# Side-chain replacements in a minibinder for an Emiliania huxleyi U-box protein

An aspartate, flanked by leucines in a largely nonpolar loop, was the most distinctive residue of the site studied here. It belongs to the target, a U-box domain-containing protein from Emiliania huxleyi, of which the sequence below may represent a single domain.

Target: SAEEDGSGQVREAGEAQEASPLPEPPEIFVCPITQELMQDPVMATDGHTYERHAVERWFATRLTSPKTGAALDLALLLPNHAMRHQIIEWREAHGWK

Starting minibinder, 82 residues: GEEEDEERLREFFRRYADYFPDEDAEEWYEEFRRYARRRGNPRRLLEILKKIDLGDEDNREELIRVFRRLIEERRRRRRRRQ

Folding the sequences together gives this model.
């Protein structure tokens, strides 16, 4: 939605002048690094979830939180199965590619 | 203290022995202990490890990957010095 507001009701409206007629994905499903809907969400030791390939690339150069800049203890990436399932359900419910 | 933290860490890797039959849990313990001393916060690292669901195969595979990388990095450093 090109209206870009935080209200849930307006985001459902099909804004004719948007670059995409599709509803915007919830922010929690969007990778902070790529700014795109995640396909393989993984949780780092900072407690935040990222797209796997993006955070792996980030950790190849520095072991810091992509979101906060704070140093991390381990380059450990745990699959976020619950979020992956939620993203899949969201995509199917909203026709997202 | 330090003695309690090391004992809890050793117990953690003992639990993992049942999940990692092809791995040397003692070597993993030693590598992790060295890493934790270098990072300066072994208690925080132990808290992270304790939260991992060991029943999840993906989590076990990720831990293997991480620990193997730590061991490999140490081997490379030793060869370069000799």
């Amino acid at each position: 939605s090109a209206e870009e507001d935080g209200s849930g009701q307006v985001r459902e409206a099909g804004e004719a002048q948007e670059a995409s007629p599709l509803p915007e994905p919830p922010e929690i499903f969007v990778c902070p690094i790529t700014q795109e809907l995640m396909q393989d969400p993984v949780m780092a030791t900072d407690g935040h979830t990222y797209e796997r390939h993006a955070v792996e690339r980030w950790f190849a150069t520095r072991l810091t939180s992509p979101k906060t800049g704070a140093a991390l203890d381990l380059a450990l990436l745990l699959p976020n199965h619950a979020m992956r399932h939620q993203i899949i359900e969201w995509r199917e419910a909203h026709g997202w590619k | 203290g330090e003695e309690e933290d090391e004992e809890r860490l050793r117990e953690f890797f003992r639990r993992y022995a049942d999940y990692f039959p092809d791995e040397d849990a003692e070597e993993w313990y030693e590598e992790f202990r060295r890493y934790a001393r270098r990072r300066g916060n072994p208690r925080r690292l132990l808290e992270i490890l304790k939260k991992i669901d060991l029943g999840d195969e993906d989590n076990r595979e990720e831990l293997i990957r991480v620990f193997r990388r730590l061991i490999e990095e140490r081997r490379r450093r030793r060869r370069r010095r000799q």

All structures and outcomes were computed rather than measured, so real binding may differ.

The starting binder met the target loop around Asp73 with its second, third and fourth helices, and also reached target Thr45 and His81. Each round made one replacement in the reference, meaning the best design up to that point.

## Round 1: Phe32 to Glu

Replacing binder Phe32 with Glu was predicted to impair binding severely. In the second helix, the phenyl ring had rested against target Leu74, whereas the variant could not be placed on the target with confidence. A carboxylate is costly to strip of water and gains little from a leucine, which may explain the result. The starting design remained the reference.

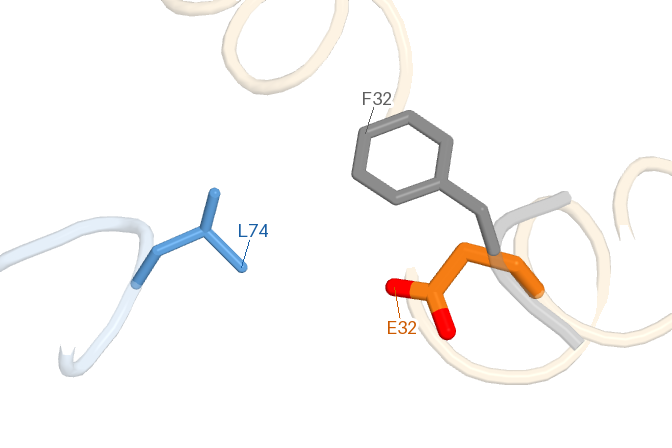
Phe32 to Glu near target Leu74, overlaid on the earlier pose, with the old side chain gray, the new one orange and target residues blue. Only one of the repeated predictions is pictured each time, with dashes for its possible hydrogen bonds; a bond that most other predictions lack is treated as absent in the text.

## Round 2: Glu62 to Met

The binder with Glu62 to Met was a much weaker predicted hit than the reference. Glu62, in the fourth helix, had lain against target Leu76 and Leu77 and hydrogen-bonded to the Leu77 backbone. The variant had no reliable bound arrangement and was dropped. A methionine side chain could not reproduce that bond, but this comparison alone did not show whether the lost bond or the new bulk was responsible.

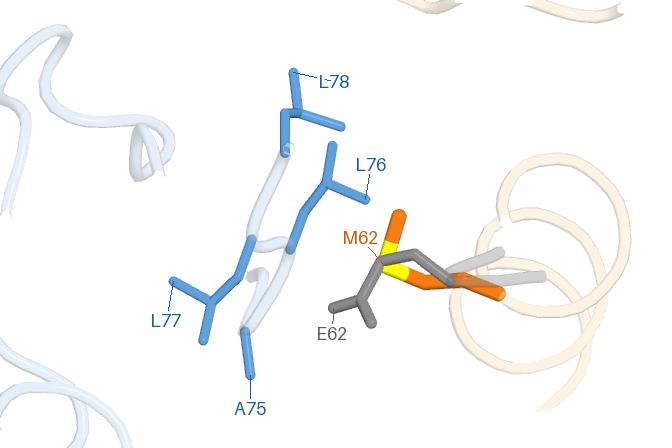
Glu62 to Met beside target Ala75, Leu76, Leu77 and Leu78.

## Round 3: Arg44 to Tyr

With Arg44 to Tyr in place, the binder was predicted to underperform the reference by a wide margin. From the third helix, Arg44 had leaned against target Asp73 and formed a salt bridge with it. The variant's position on the target was uncertain, plausibly because a neutral, rigid tyrosine could not supply the complementary charge. Arg44 was retained.

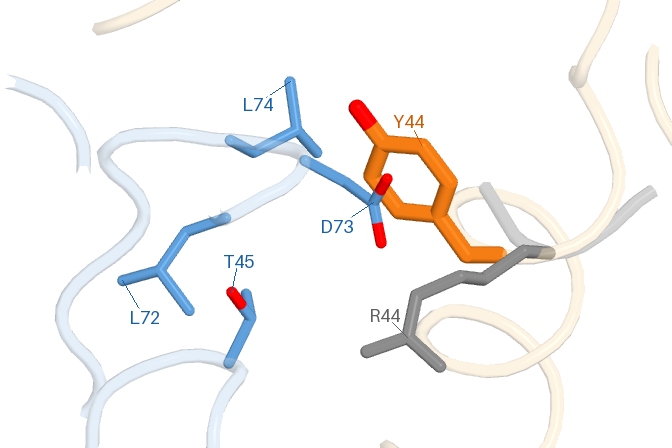
Arg44 to Tyr, overlaid on the earlier pose, with target Thr45, Leu72, Asp73 and Leu74.

## Round 4: Leu45 to Ile

When Leu45 to Ile was introduced, predicted binding improved. In the binder's third helix, leucine had touched target Asp73 and Leu74, while isoleucine touched only Asp73. Isoleucine has the same size and nonpolar character but branches nearer the backbone, so it may have fitted the local space better. The contacts themselves did not explain the gain. This variant became the reference.

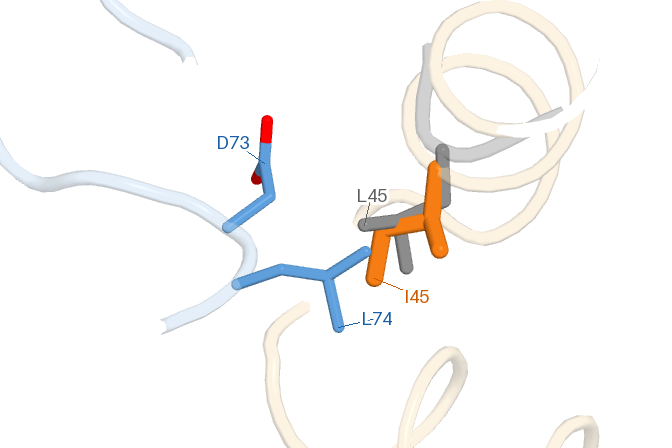
Leu45 to Ile next to target Asp73 and Leu74.

## Round 5: Asp58 to Asn

Replacing Asp58 with Asn was expected to weaken binding greatly. Asp58, early in the binder's fourth helix, lay against target Pro79 in the reference and had also hydrogen-bonded to His81 in the starting design. No dependable complex emerged with asparagine, and it was rejected. Because the two side chains are nearly identical in shape, the loss of negative charge or the altered hydrogen-bonding pattern was the likelier cause.

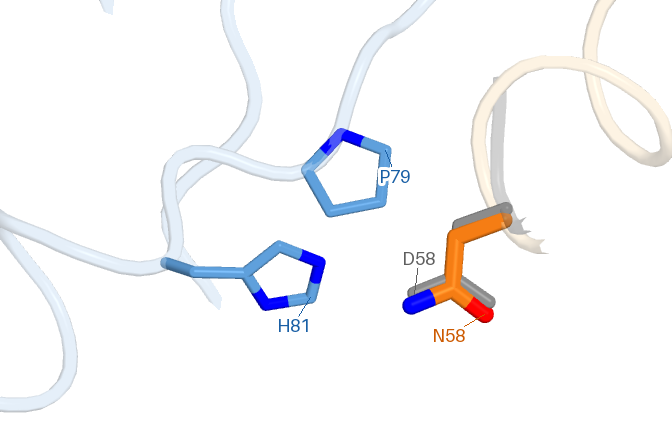
Asp58 to Asn near target Pro79 and His81.

## Round 6: Asp56 to Tyr

The binder carrying Asp56 to Tyr was, by prediction, a far weaker hit than the reference. Asp56 sat in the loop before the fourth helix and hydrogen-bonded to target His81. With tyrosine, the binding geometry was left unresolved. A short carboxylate is a good partner for a histidine, and a large ring probably could not present its hydroxyl at the same point. Asp56 stayed.

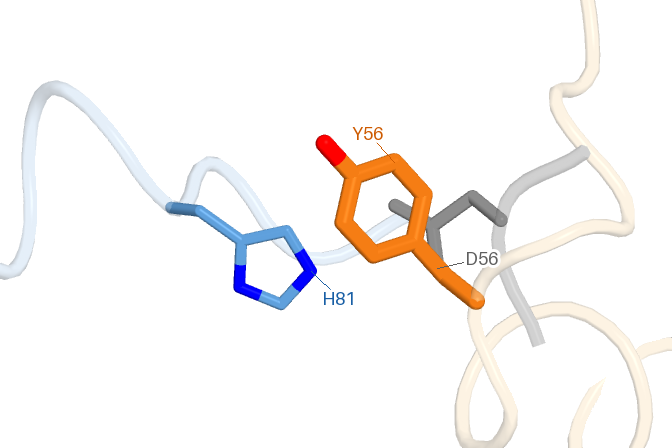
Asp56 to Tyr, overlaid on the earlier pose, beside target His81.

## Round 7: Arg39 to Asp

With Arg39 to Asp, the modelled binder fell well short of the reference. Arg39, in the second helix, had donated a hydrogen bond to the backbone of target Leu72. The variant lacked a trustworthy placement and was discarded. Aspartate is much shorter, cannot donate that bond and would bring negative charge toward target Asp73, any of which might have contributed.

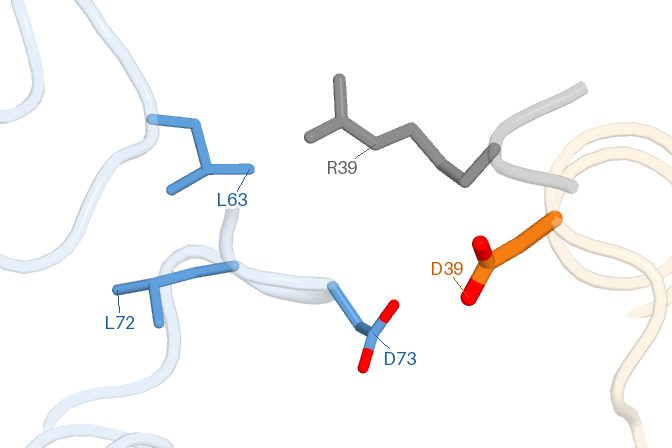
Arg39 to Asp, overlaid on the earlier pose, with target Leu63, Leu72 and Asp73.

## Round 8: Glu62 to Met

When Glu62 to Met was introduced again, now alongside Ile45, predicted binding declined sharply. In this reference, binder Glu62 touched target Leu78 as well as Leu76 and Leu77, and kept its bond to the Leu77 backbone. Methionine again left the complex poorly defined and was not kept. Nearby leucines were evidently not enough to make a long nonpolar side chain suitable here.

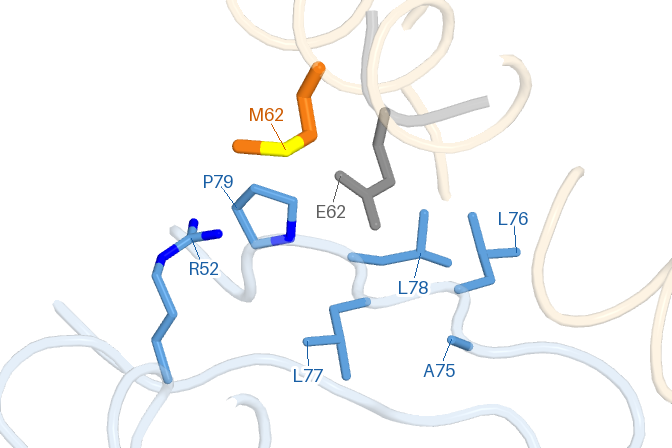
Glu62 to Met with target Arg52 and the stretch from Ala75 to Pro79.

## Round 9: Phe67 to Met

Replacing Phe67 with Met was predicted to improve binding. Neither residue, at this position in the binder's fourth helix, made a persistent contact with the target, so the interface offered no direct explanation. A more flexible nonpolar side chain may have let the binder's own helices settle differently. Met67 joined Ile45 in the new reference.

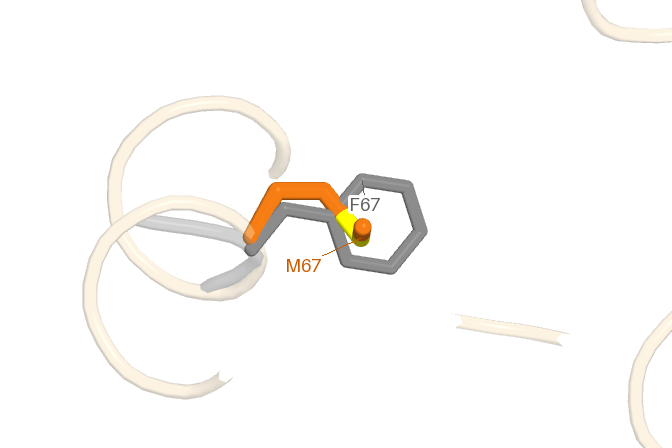
Phe67 to Met, with no target residue close enough to be drawn.

## Round 10: Glu62 to Asp

The binder with Glu62 to Asp was expected to be a much weaker hit than the reference. Glutamate had run along target Leu76, Leu77 and Leu78 and reached the Leu77 backbone; the aspartate variant could not be positioned reliably. Shortening the side chain kept the charge but may have stranded it near the leucines without a hydrogen-bond partner. The reference was unchanged.

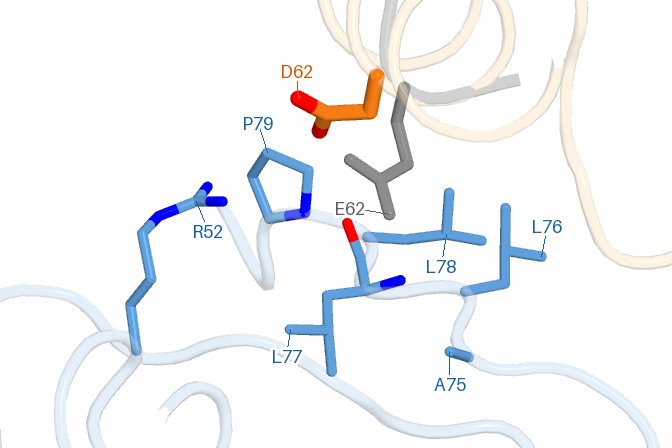
Glu62 to Asp, overlaid on the earlier pose, with target Arg52 and Ala75 through Pro79.

## Round 11: Glu62 to Asn

With Glu62 to Asn in place, the binder underperformed the reference heavily in the prediction. The glutamate's contacts with the same leucines and the Leu77 backbone gave way to an uncertain complex. Since a neutral amide fared as poorly as aspartate, a short polar group, charged or not, appeared ill-suited to this surface. Asparagine was set aside.

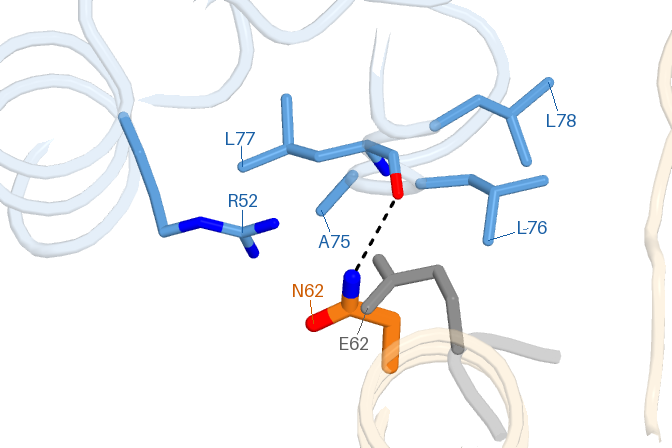
Glu62 to Asn near target Arg52 and Ala75 through Leu78.

## Round 12: Ile52 to Met

When Ile52 to Met was introduced, computed binding dropped steeply. Ile52, in the loop after the binder's third helix, had nestled against target Leu76 and Leu78. No convincing bound orientation was found for the variant. Both side chains are nonpolar, so the compact, branched shape of isoleucine probably mattered, and it was retained.

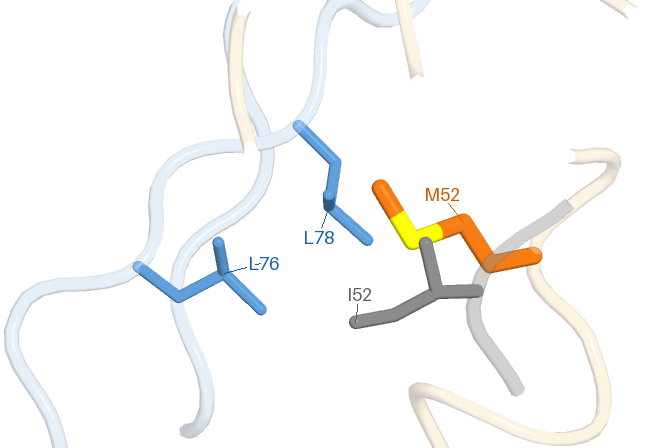
Ile52 to Met beside target Leu76 and Leu78.

## Round 13: Arg39 to Val

Replacing Arg39 with Val caused a large loss of predicted binding. By this stage, binder Arg39 only grazed target Leu63, Leu72 and Asp73, yet the valine variant had no well-defined place on the target. Such faint contacts did not account for the size of the effect. Valine and aspartate both removed length and positive charge, and both favor helices less than arginine does, suggesting an electrostatic or structural role. Arg39 was kept.

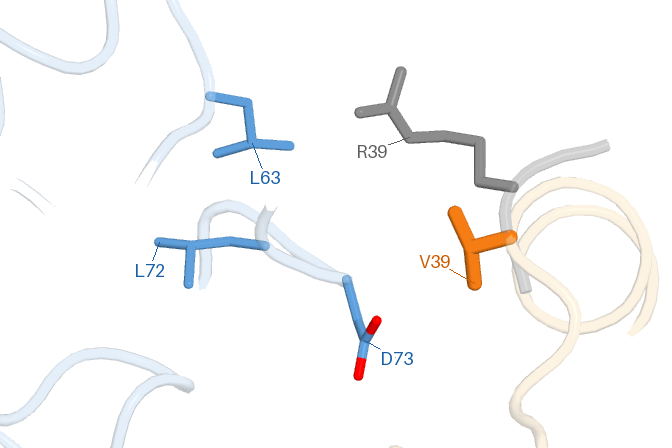
Arg39 to Val with target Leu63, Leu72 and Asp73.

## Round 14: Ile48 to Met

The binder with Ile48 to Met was a far weaker predicted hit than the reference. From the third helix, Ile48 had pressed against target Thr45 and Asp73. The variant's binding mode was indeterminate, and it was not adopted. As at binder position 52, a longer, more flexible chain may have been a poor substitute for a branched one.

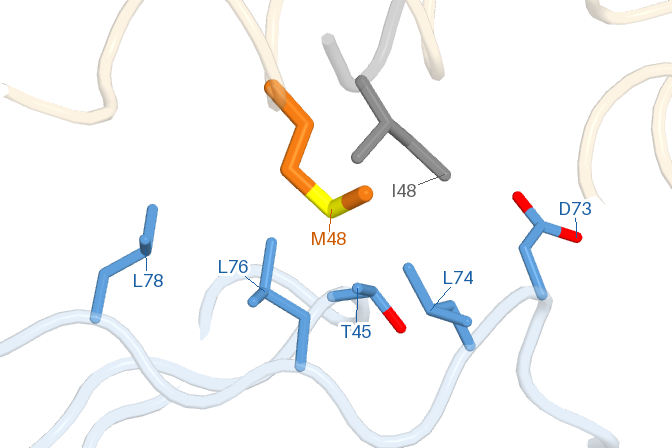
Ile48 to Met among target Thr45, Asp73, Leu74, Leu76 and Leu78.

## Round 15: Arg44 to Tyr

With Arg44 to Tyr placed in the design carrying Ile45 and Met67, the binder was predicted to trail the reference badly. Arg44 still formed its salt bridge with target Asp73, and tyrosine once more left the complex in doubt. The same result in a second background supported the inference that this charge pair helped to locate the binder. The replacement was rejected.

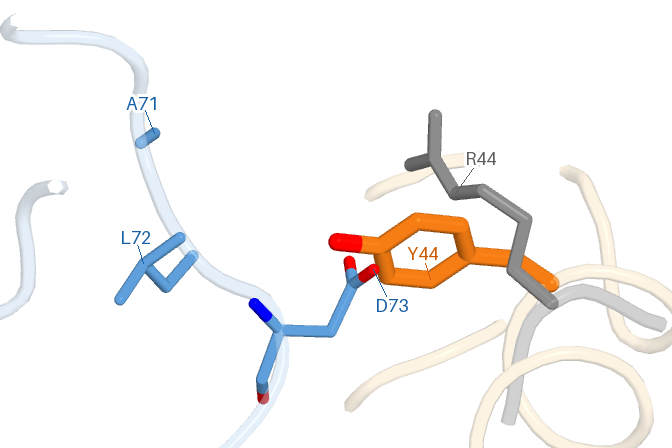
Arg44 to Tyr, overlaid on the earlier pose, with target Ala71, Leu72 and Asp73.

## Round 16: Glu62 to Ala

When Glu62 to Ala was introduced, predicted binding improved greatly. Alanine gave up the hydrogen bond to the target Leu77 backbone and only brushed Leu76, Leu77 and Leu78. Contacts were gained elsewhere: binder Arg44 again leaned against target Asp73, while binder Arg69 met target Ala75 and hydrogen-bonded to the backbone of target Phe59.

The glutamate's bond was therefore dispensable. A small, helix-favoring residue may have let the fourth helix seat better, avoiding both the bulk of methionine and the poorly placed polar groups of aspartate and asparagine. The variant became the reference, carrying Ile45, Ala62 and Met67.

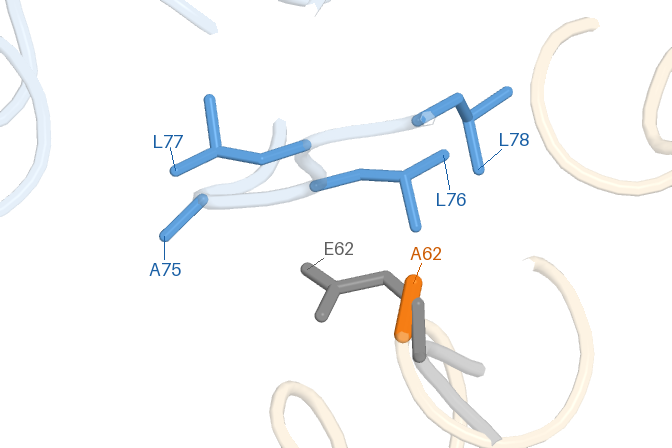
Glu62 to Ala beside target Ala75, Leu76, Leu77 and Leu78.

## Round 17: Arg69 to His

Replacing Arg69 with His was expected to impair binding. From the binder's fourth helix, arginine had reached the target Phe59 backbone and Ala75, whereas histidine made no lasting contact. Binder Ile52 also lost touch with target Leu78. Histidine was likely too short to span the gap, and its effect seemed to extend along the interface. Arg69 was retained.

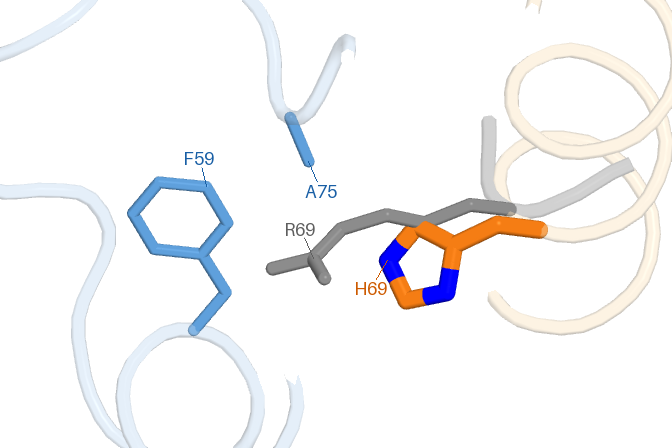
Arg69 to His near target Phe59 and Ala75.

## Round 18: Phe32 to Ile

The binder with Phe32 to Ile was predicted to be a comparable hit to the reference. Phenylalanine had rested against target Leu74, which the smaller isoleucine only skimmed. Taken with the glutamate result, this suggested that nonpolar character mattered more here than an aromatic ring. With no clear gain, Phe32 was kept.

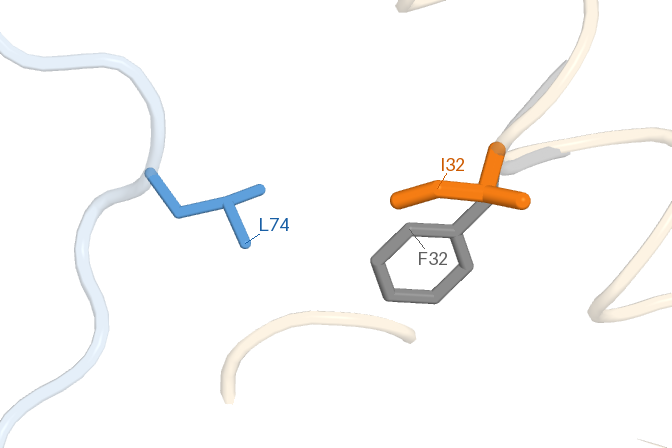
Phe32 to Ile next to target Leu74.

## The resulting design

The best design came from round 16 and combined Leu45 to Ile, Phe67 to Met and Glu62 to Ala. Its predicted binding was far better than that of the starting design, and its interface was modelled with confidence.

Final minibinder: GEEEDEERLREFFRRYADYFPDEDAEEWYEEFRRYARRRGNPRRILEILKKIDLGDEDNREALIRVMRRLIEERRRRRRRRQ

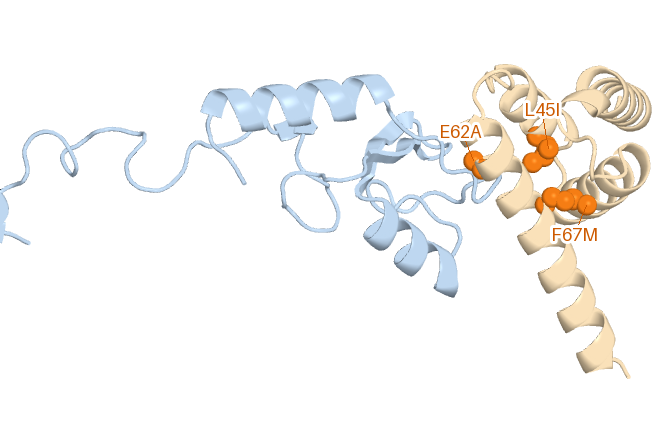
The whole final complex, with the target pale blue, the binder pale orange and side chains that differ from the start shown as orange spheres.

## What the predictions favored

The predictions favored nonpolar cover for the target's leucine-rich loop. Binder Phe32, Ile45 and Ile48 met target Leu74 in the final model, and binder Ile52 met Leu76 and Leu78. Isoleucine was the preferred residue among those compared at binder positions 45, 48 and 52, and was tolerated at 32. Binder Tyr35, Asn59 and Val66 also lined this loop, with Tyr35 bonding to the target Asp73 backbone, but they were never varied.

Around that surface, the preferred polar partners were binder Arg44 for target Asp73, binder Arg69 for the target Phe59 backbone, and binder Asp56 and Asp58 near target His81. Binder Arg39 and Met67 were also favored, although their contacts did not explain why. Binder position 62 did best with a small alanine.

The predictions argued against negative charge at binder position 32, methionine at 48, 52 or 62, short polar residues at 62, and removing the charges at 39, 44, 56, 58 or 69. Binder Arg65 ended close to the like-charged target Arg52, a possible liability that remained untested.